# Mutating a nanobody against the UPF0102 protein CVV42_18390

The target was UPF0102 protein CVV42_18390, from an unclassified Candidatus Riflebacteria.

Target sequence: MSEARKQLGNRGEDLALTHLEALGMRLVDRNYRWRGGEIDLIMRDGNILVFAEVRSKSGVGHGTPLETINYKKRRQIERCARQYLAHKKVSPDVCCRFDAVGVLIQKDGSVKIEHIPDAFRLGE

Starting nanobody, numbered sequentially along the chain: QVQLVESGGGLVQAGGSLRLSCAASGRGFSKRAFGWFRQAPGKEREFVAVVGPRGRTTDYAHSVKGRFTISRDNAKNTVYLQMNSLKPEDTAVYYCAVLRLLPGGIGEFYWGQGTQVTVSS

Modelled complex:
Amino acid sequence: MSEARKQLGNRGEDLALTHLEALGMRLVDRNYRWRGGEIDLIMRDGNILVFAEVRSKSGVGHGTPLETINYKKRRQIERCARQYLAHKKVSPDVCCRFDAVGVLIQKDGSVKIEHIPDAFRLGE
Amino acid sequence: QVQLVESGGGLVQAGGSLRLSCAASGRGFSKRAFGWFRQAPGKEREFVAVVGPRGRTTDYAHSVKGRFTISRDNAKNTVYLQMNSLKPEDTAVYYCAVLRLLPGGIGEFYWGQGTQVTVSS
Repeated sequence: MSEARKQLGNRGEDLALTHLEALGMRLVDRNYRWRGGEIDLIMRDGNILVFAEVRSKSGVGHGTPLETINYKKRRQIERCARQYLAHKKVSPDVCCRFDAVGVLIQKDGSVKIEHIPDAFRLGE
Repeated sequence: QVQLVESGGGLVQAGGSLRLSCAASGRGFSKRAFGWFRQAPGKEREFVAVVGPRGRTTDYAHSVKGRFTISRDNAKNTVYLQMNSLKPEDTAVYYCAVLRLLPGGIGEFYWGQGTQVTVSS
């Protein structure tokens, strides 16, 4: 991964985190990795455990940050989330959901967020 | 529209303290979240702290936890960053940010002009 792309990803995650916290969610963990999969942000929204996928883009271009997350990526995220639940011994009764957060960093420095709650389901 | 004016920056010795202020104008202060970000020379702007609309929800970057405190005074339309036990690594331009939360899950960040903080050893 290029240095510029890595920096964009880091900025995007921090901005997404700030947005989710502004909505009243609390950070539980970030950048959880297991067997080649990664969960960008793990948040708590009240009693719901939220696994958030963050996508970032810079400048004006075709498409939005939240283009369809492909099936392979969804499977990776699902496997990683199940491992997280097992490792942290999270009760099977805890409600979980997957959110998508798009971060567009424009050339004038402005930032736009597109947050889609419940963008896909665990086990579906 | 919200306009943001930061103040309180300056030169301070390591171990010292500063209090930054961010005066916000415009409607809806009490319904908006605010953040502090900083940018050191040659580095990307990084998150420092965030406070929710009611002042109950706060979070901090790991590097400043225990040393910095974000707060807000809704009567004065002002957000504060109390910075204690300052280190040379805290040297940066500090930006106040307002998060406009729009319907449909849309968010927008707006920045102030920034205030310089310089921590000498």

However plausible they seem, all structures and binding effects described here were computed, not measured.

## CDR loops along the target's helix

Against the target, Arg32Lys with Leu101Ile made for a better predicted binder. Position 32, in CDR1, had no lasting contact either way. In CDR3, Leu101 had rested on target Leu23, whereas Ile101 met target His19 and Ala22, and binder Leu99 gained target Ile113. The branched isoleucine may have fitted the helix better, though neither mutation was tested alone. This variant became the working design.

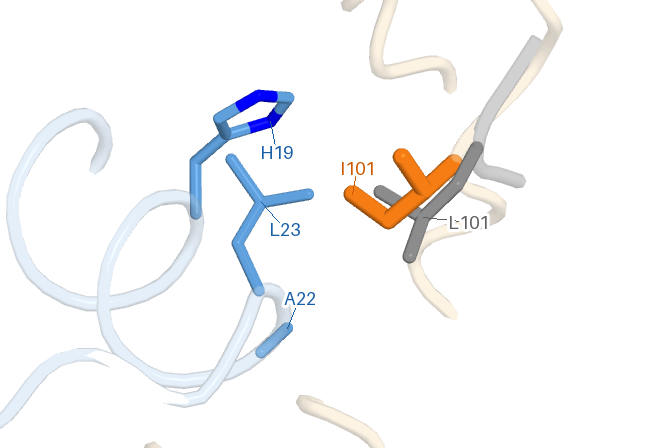
Leu101Ile near target His19, Ala22 and Leu23, with the old side chain gray, the new one orange and target residues blue. Dashes in these pictures mark polar contacts in a single prediction; the text goes by what most predictions agree on, which may be fewer bonds.

Val50Tyr and Leu99Tyr together were predicted to make the nanobody bind far worse. Val50, in CDR2, had lain against target Leu15 and Thr18, and Leu99 against target His19 and Ile113. The variant could not be placed reliably, perhaps because one or both aromatic rings overfilled spaces suited to aliphatic side chains. It was discarded.

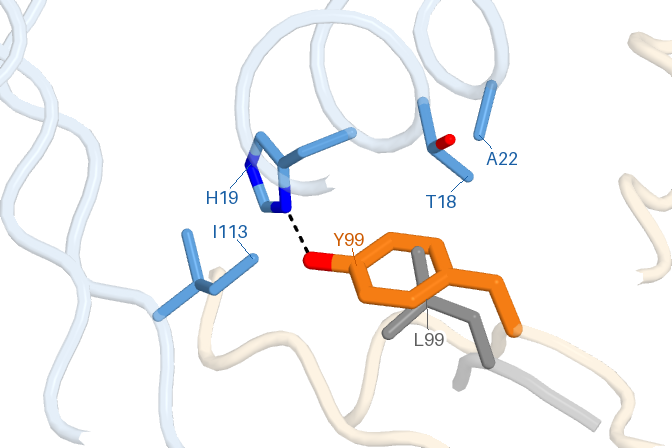
Leu99Tyr with target Thr18, His19, Ala22 and Ile113.

All told, the variant with Pro53Arg and Thr57Asp in CDR2 was predicted to bind much more weakly and was dropped. Pro53 had touched target Glu21 and Ala22, while Thr57 had touched target Leu17 and Thr18 and hydrogen-bonded to Glu21. No dependable pose emerged. Aspartate could repel that glutamate, but losing the proline could matter as much.

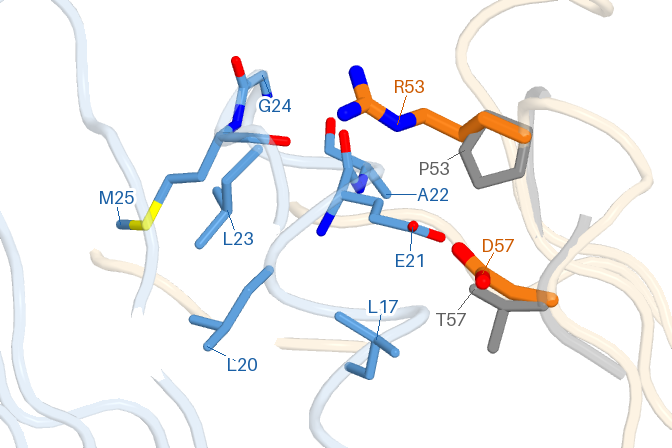
Thr57Asp and Pro53Arg, laid onto the earlier pose, with target Leu17, Glu21 and Ala22.

Ile101Met with Phe109Gln, both in CDR3, made for a far worse predicted binder and was set aside. Ile101 had contacted target His19 and Ala22, and Phe109 had covered target Leu15 and Val111. The new binding geometry was uncertain. Polar glutamine seems a poor partner for that hydrophobic patch, although methionine may have contributed.

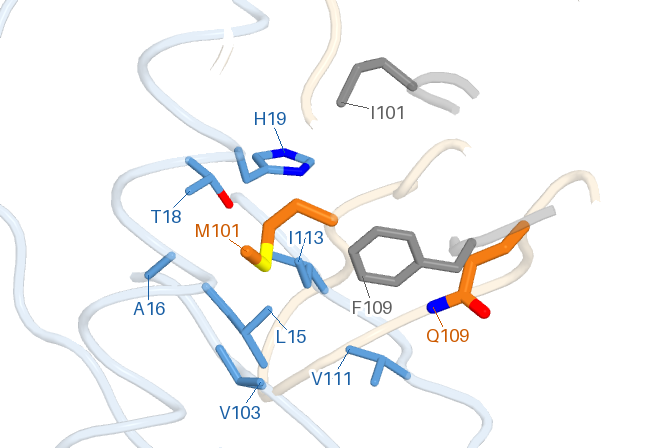
Ile101Met and Phe109Gln, laid onto the earlier pose, with target Leu15, His19, Val111 and Ile113.

Thr57His was predicted to make the nanobody bind much worse and was not kept. Histidine touched target Leu17 and Glu21 but lost threonine's hydrogen bond to Glu21 and its contact with Thr18. Binder Val50, His62 and Leu99 also lost target Leu15, Gln7 and Ile113, respectively. A small hydroxyl side chain apparently suited this spot better than a ring.

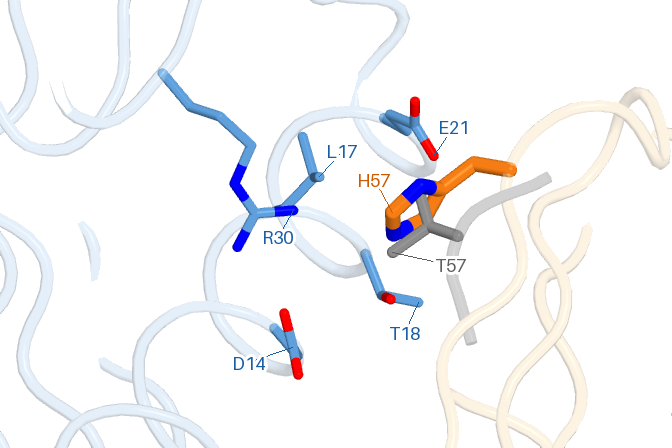
Thr57His with target Leu17, Thr18 and Glu21.

## Side chains around target Ala22

Overall, the Pro53Lys and Ile101His variant was expected to bind far more weakly and was rejected. Both original residues had touched target Ala22, whose methyl group favors nonpolar neighbors. More polar replacements may have spoiled that fit, but no trustworthy pose showed how.

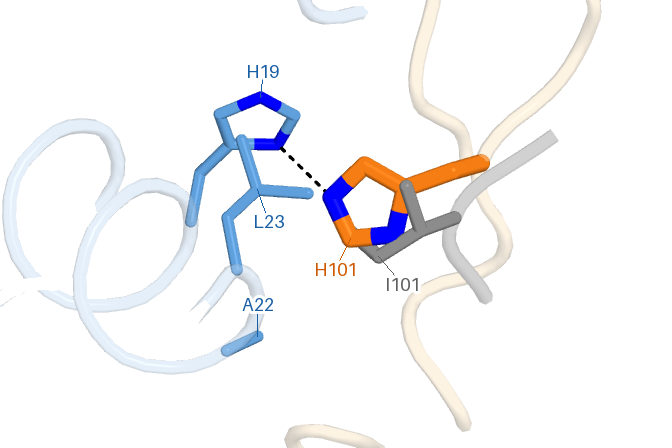
Ile101His with target His19, Ala22 and Leu23.

Pro53Gln alone made for a much worse predicted binder, so proline stayed. The model could not settle on an arrangement, but this variant showed that changing position 53 was enough to do harm. Proline's compact ring probably fitted target Glu21 and Ala22 while restraining the CDR2 backbone.

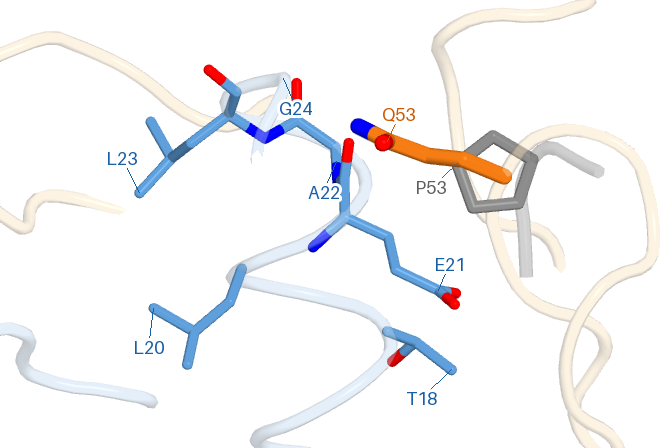
Pro53Gln, laid onto the earlier pose, with target Glu21, Ala22 and their neighbors.

Pro53Ile with Ile101Thr was predicted to make the nanobody bind far worse and was discarded. No reliable complex showed what became of the contacts around target Ala22. Isoleucine is nonpolar but lacks proline's backbone constraint, while threonine offers less hydrophobic surface than isoleucine. Either loss could have been responsible.

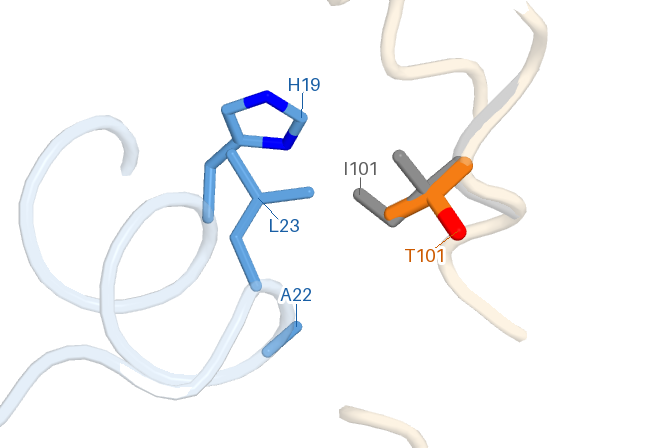
Ile101Thr with target His19, Ala22 and Leu23.

Taken together, Val50Thr and Leu99Tyr were predicted to weaken binding greatly and were dropped. The variant had no convincing pose. Threonine matches valine's shape but would bring a hydroxyl toward target Leu15. Tyrosine at position 99, where leucine had met target His19 and Ile113, was shared with the earlier Val50Tyr variant, making it a suspect without isolating its effect.

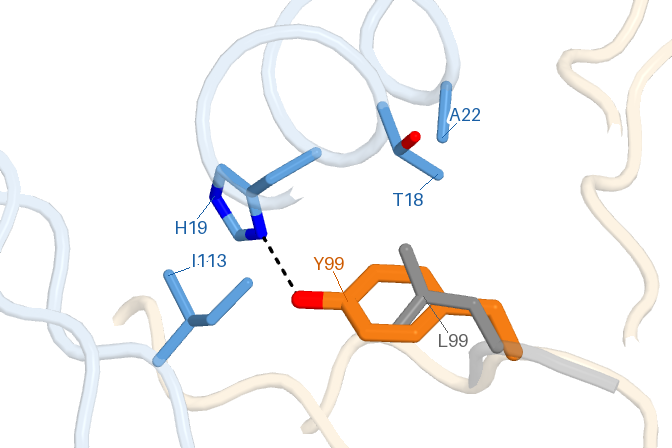
Leu99Tyr with target Thr18, His19, Ala22 and Ile113.

## CDR3 along the target's strand

Against the target, Gly105Val made for a far worse predicted binder and was rejected. Glycine's backbone had hydrogen-bonded to target His19 and to the backbone of target His115. Valine touched target Leu23 and His115 but made neither bond, while binder Ile101 and Ile106 lost target Ala22 and Glu114, respectively. Branching next to the backbone may have pulled the loop out of alignment.

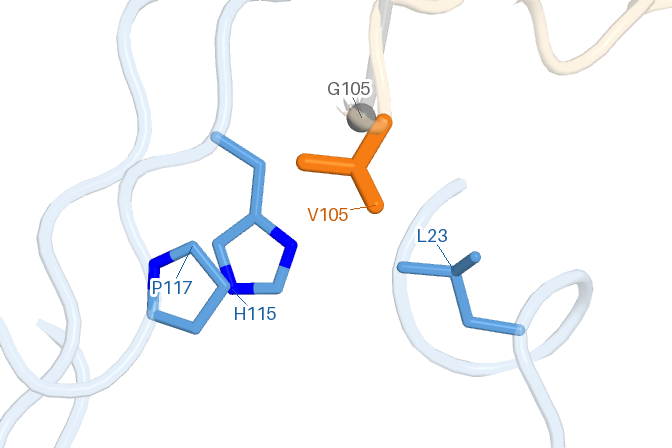
Gly105Val with target Leu23, His115 and Pro117.

Gly107Tyr was predicted to make the nanobody bind much worse and was not kept. Gly107 had formed a backbone-to-backbone hydrogen bond with target Ile113, as paired β-strands do. The variant's placement was unresolved, possibly because such a close approach left no room for a ring.

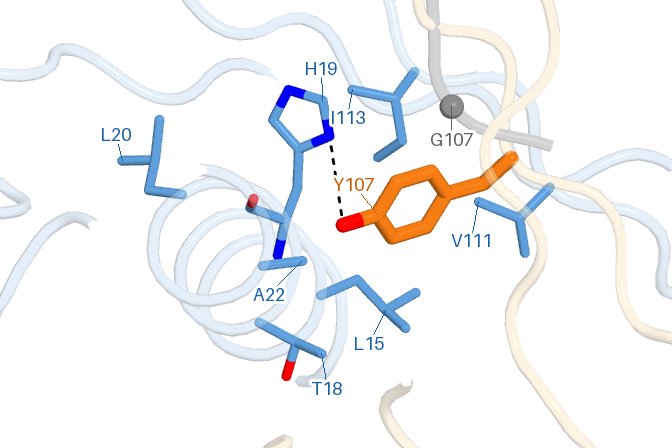
Gly107Tyr with target Leu15, His19, Val111 and Ile113.

All told, the Gly107Phe variant was expected to bind far more weakly, and glycine remained. Again, no credible pose showed the pairing with target Ile113. Since phenylalanine lacks tyrosine's hydroxyl, bulk or the loss of glycine's flexibility was a likelier cause than polarity.

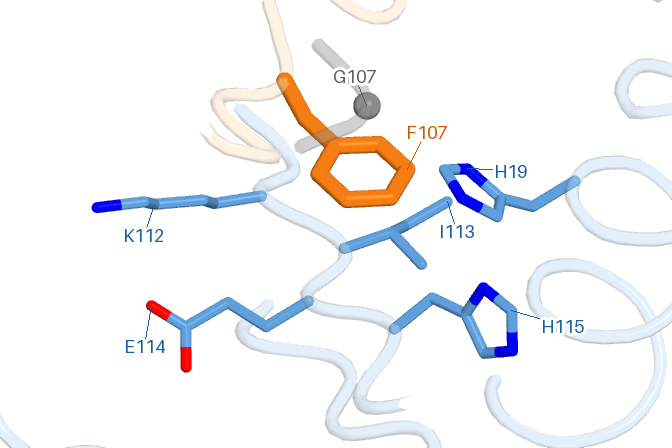
Gly107Phe, laid onto the earlier pose, with target His19 and Lys112 through His115.

## CDR2 beside target Asp14 and Glu21

Asp59Gly made for a far better predicted binder. Asp59 had pressed against target Asp14, putting two negative charges together, whereas glycine only grazed it. Binder Ala33, Phe47 and Thr57 gained packing against target Thr18, Leu15 and Glu21, respectively, although Thr57 lost Thr18 and Leu99 lost Ile113. Removing both charge and bulk probably let the helix settle more comfortably. This variant became the working design.

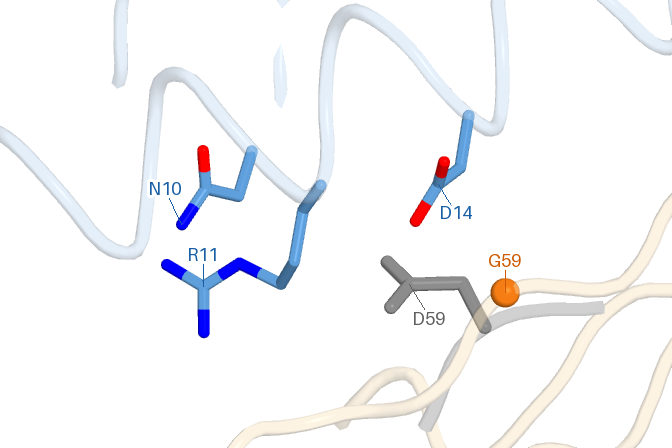
Asp59Gly with target Asn10, Arg11 and Asp14.

Gly59Trp was predicted to make the nanobody bind far worse than this new working design and was discarded. Tryptophan reached target Arg11 and Asp14, binder Phe47 gained target Val111, and binder Glu108 formed a salt bridge with target Lys112. However, binder Phe37 lost target Val111 and Val50 lost target Leu15. The large ring apparently shifted the interface at a cost the new contacts could not repay.

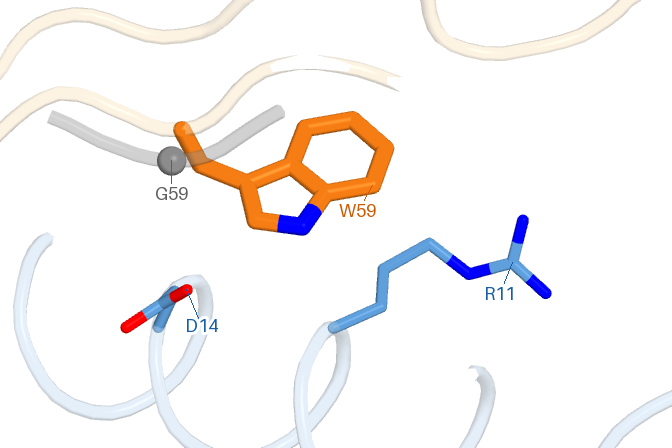
Gly59Trp with target Arg11 and Asp14.

In sum, the Gly59Tyr variant was predicted to bind much more weakly and was dropped. Tyrosine leaned on target Leu17 and binder Leu99 gained target Thr18, but binder Val50, Pro53 and His62 lost target Leu15, Ala22 and Gln7, respectively. Both aromatic replacements were uncharged, suggesting that position 59 needed to be small as well.

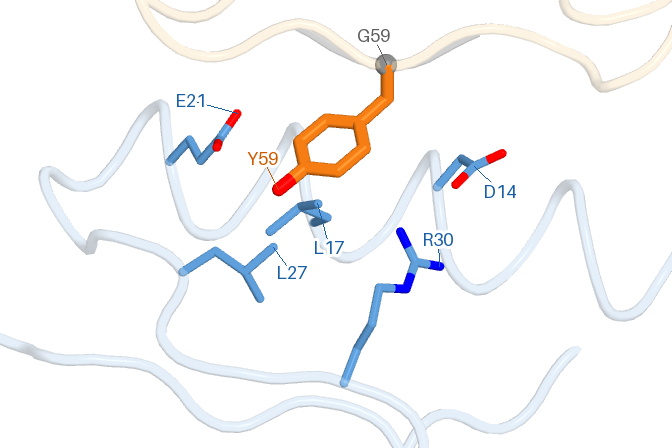
Gly59Tyr, with the old binder laid onto the new pose, near target Asp14, Leu17 and Glu21.

Gly52Asp made for a worse predicted binder and was rejected. Glycine had only brushed target Thr18 and Glu21, whereas aspartate lay against the negatively charged Glu21. Binder Ala33 lost target Thr18, and Val50 lost target Leu15. This probably recreated the kind of repulsion that had been removed at position 59.

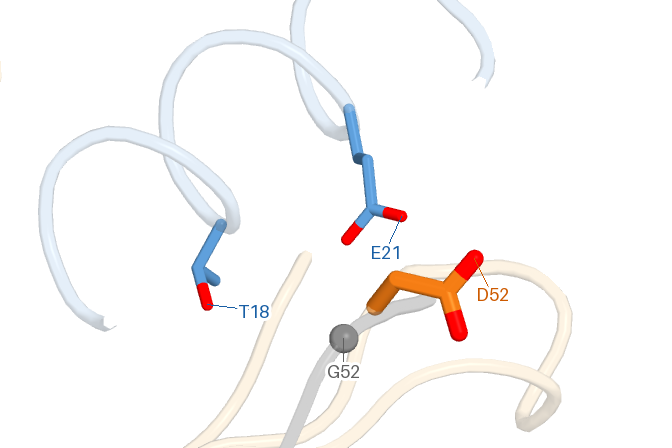
Gly52Asp with target Thr18 and Glu21.

## CDR3 beside target His115

With Gly105Tyr, the nanobody was predicted to bind about as well as the working design, which was retained. Tyrosine lay against target Leu23, His115 and Pro117 and, unlike valine, preserved the backbone hydrogen bond to His115. That bond therefore seemed to matter more than side-chain size. The contacts did not explain why the extra packing brought no gain.

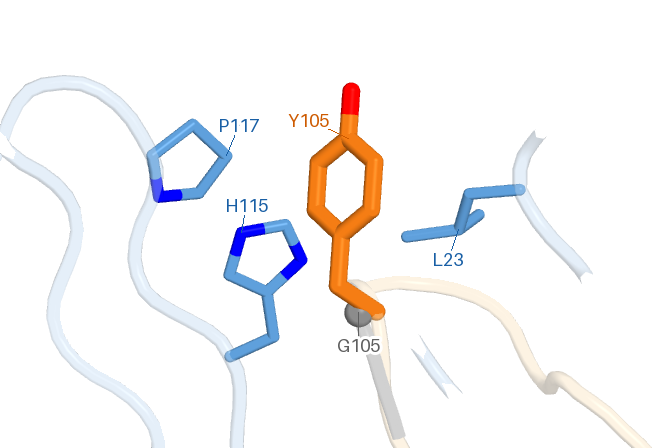
Gly105Tyr with target Leu23, His115 and Pro117.

## What this target wants from a binder

The best design carried Arg32Lys, Asp59Gly and Leu101Ile, and was predicted to bind far better than the starting nanobody, with a confidently modelled interface.

Final sequence: QVQLVESGGGLVQAGGSLRLSCAASGRGFSKKAFGWFRQAPGKEREFVAVVGPRGRTTGYAHSVKGRFTISRDNAKNTVYLQMNSLKPEDTAVYYCAVLRILPGGIGEFYWGQGTQVTVSS

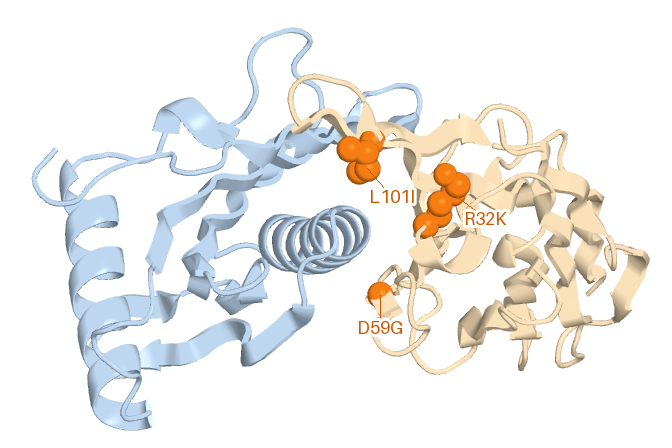
The final complex, with the target pale blue, the binder pale orange and side chains that differ from the start as orange spheres.

The predictions favored a binder that covered the target's helix from Leu15 to Leu23 with compact, mostly nonpolar side chains. Binder Val50, Pro53, Leu99 and Ile101 filled that role, while Thr57 supplied a hydrogen bond to target Glu21. Binder Phe47 and Phe109 covered target Leu15, and Phe37 and Phe109 met target Val111. Among these positions, only Pro53 and Thr57 were tested singly, so the case for the others is less direct.

Along the target's strand, the predictions favored keeping the backbone hydrogen bonds from binder positions 105 and 107 to target His115 and Ile113. Position 105 accepted glycine or tyrosine but not valine, and position 107 did best as glycine.

Beside target Asp14 and Glu21, they favored glycine at binder positions 59 and 52. The changes to avoid were acidic side chains facing those carboxylates, aromatic rings at positions 57, 59 and 107, and replacement of Pro53.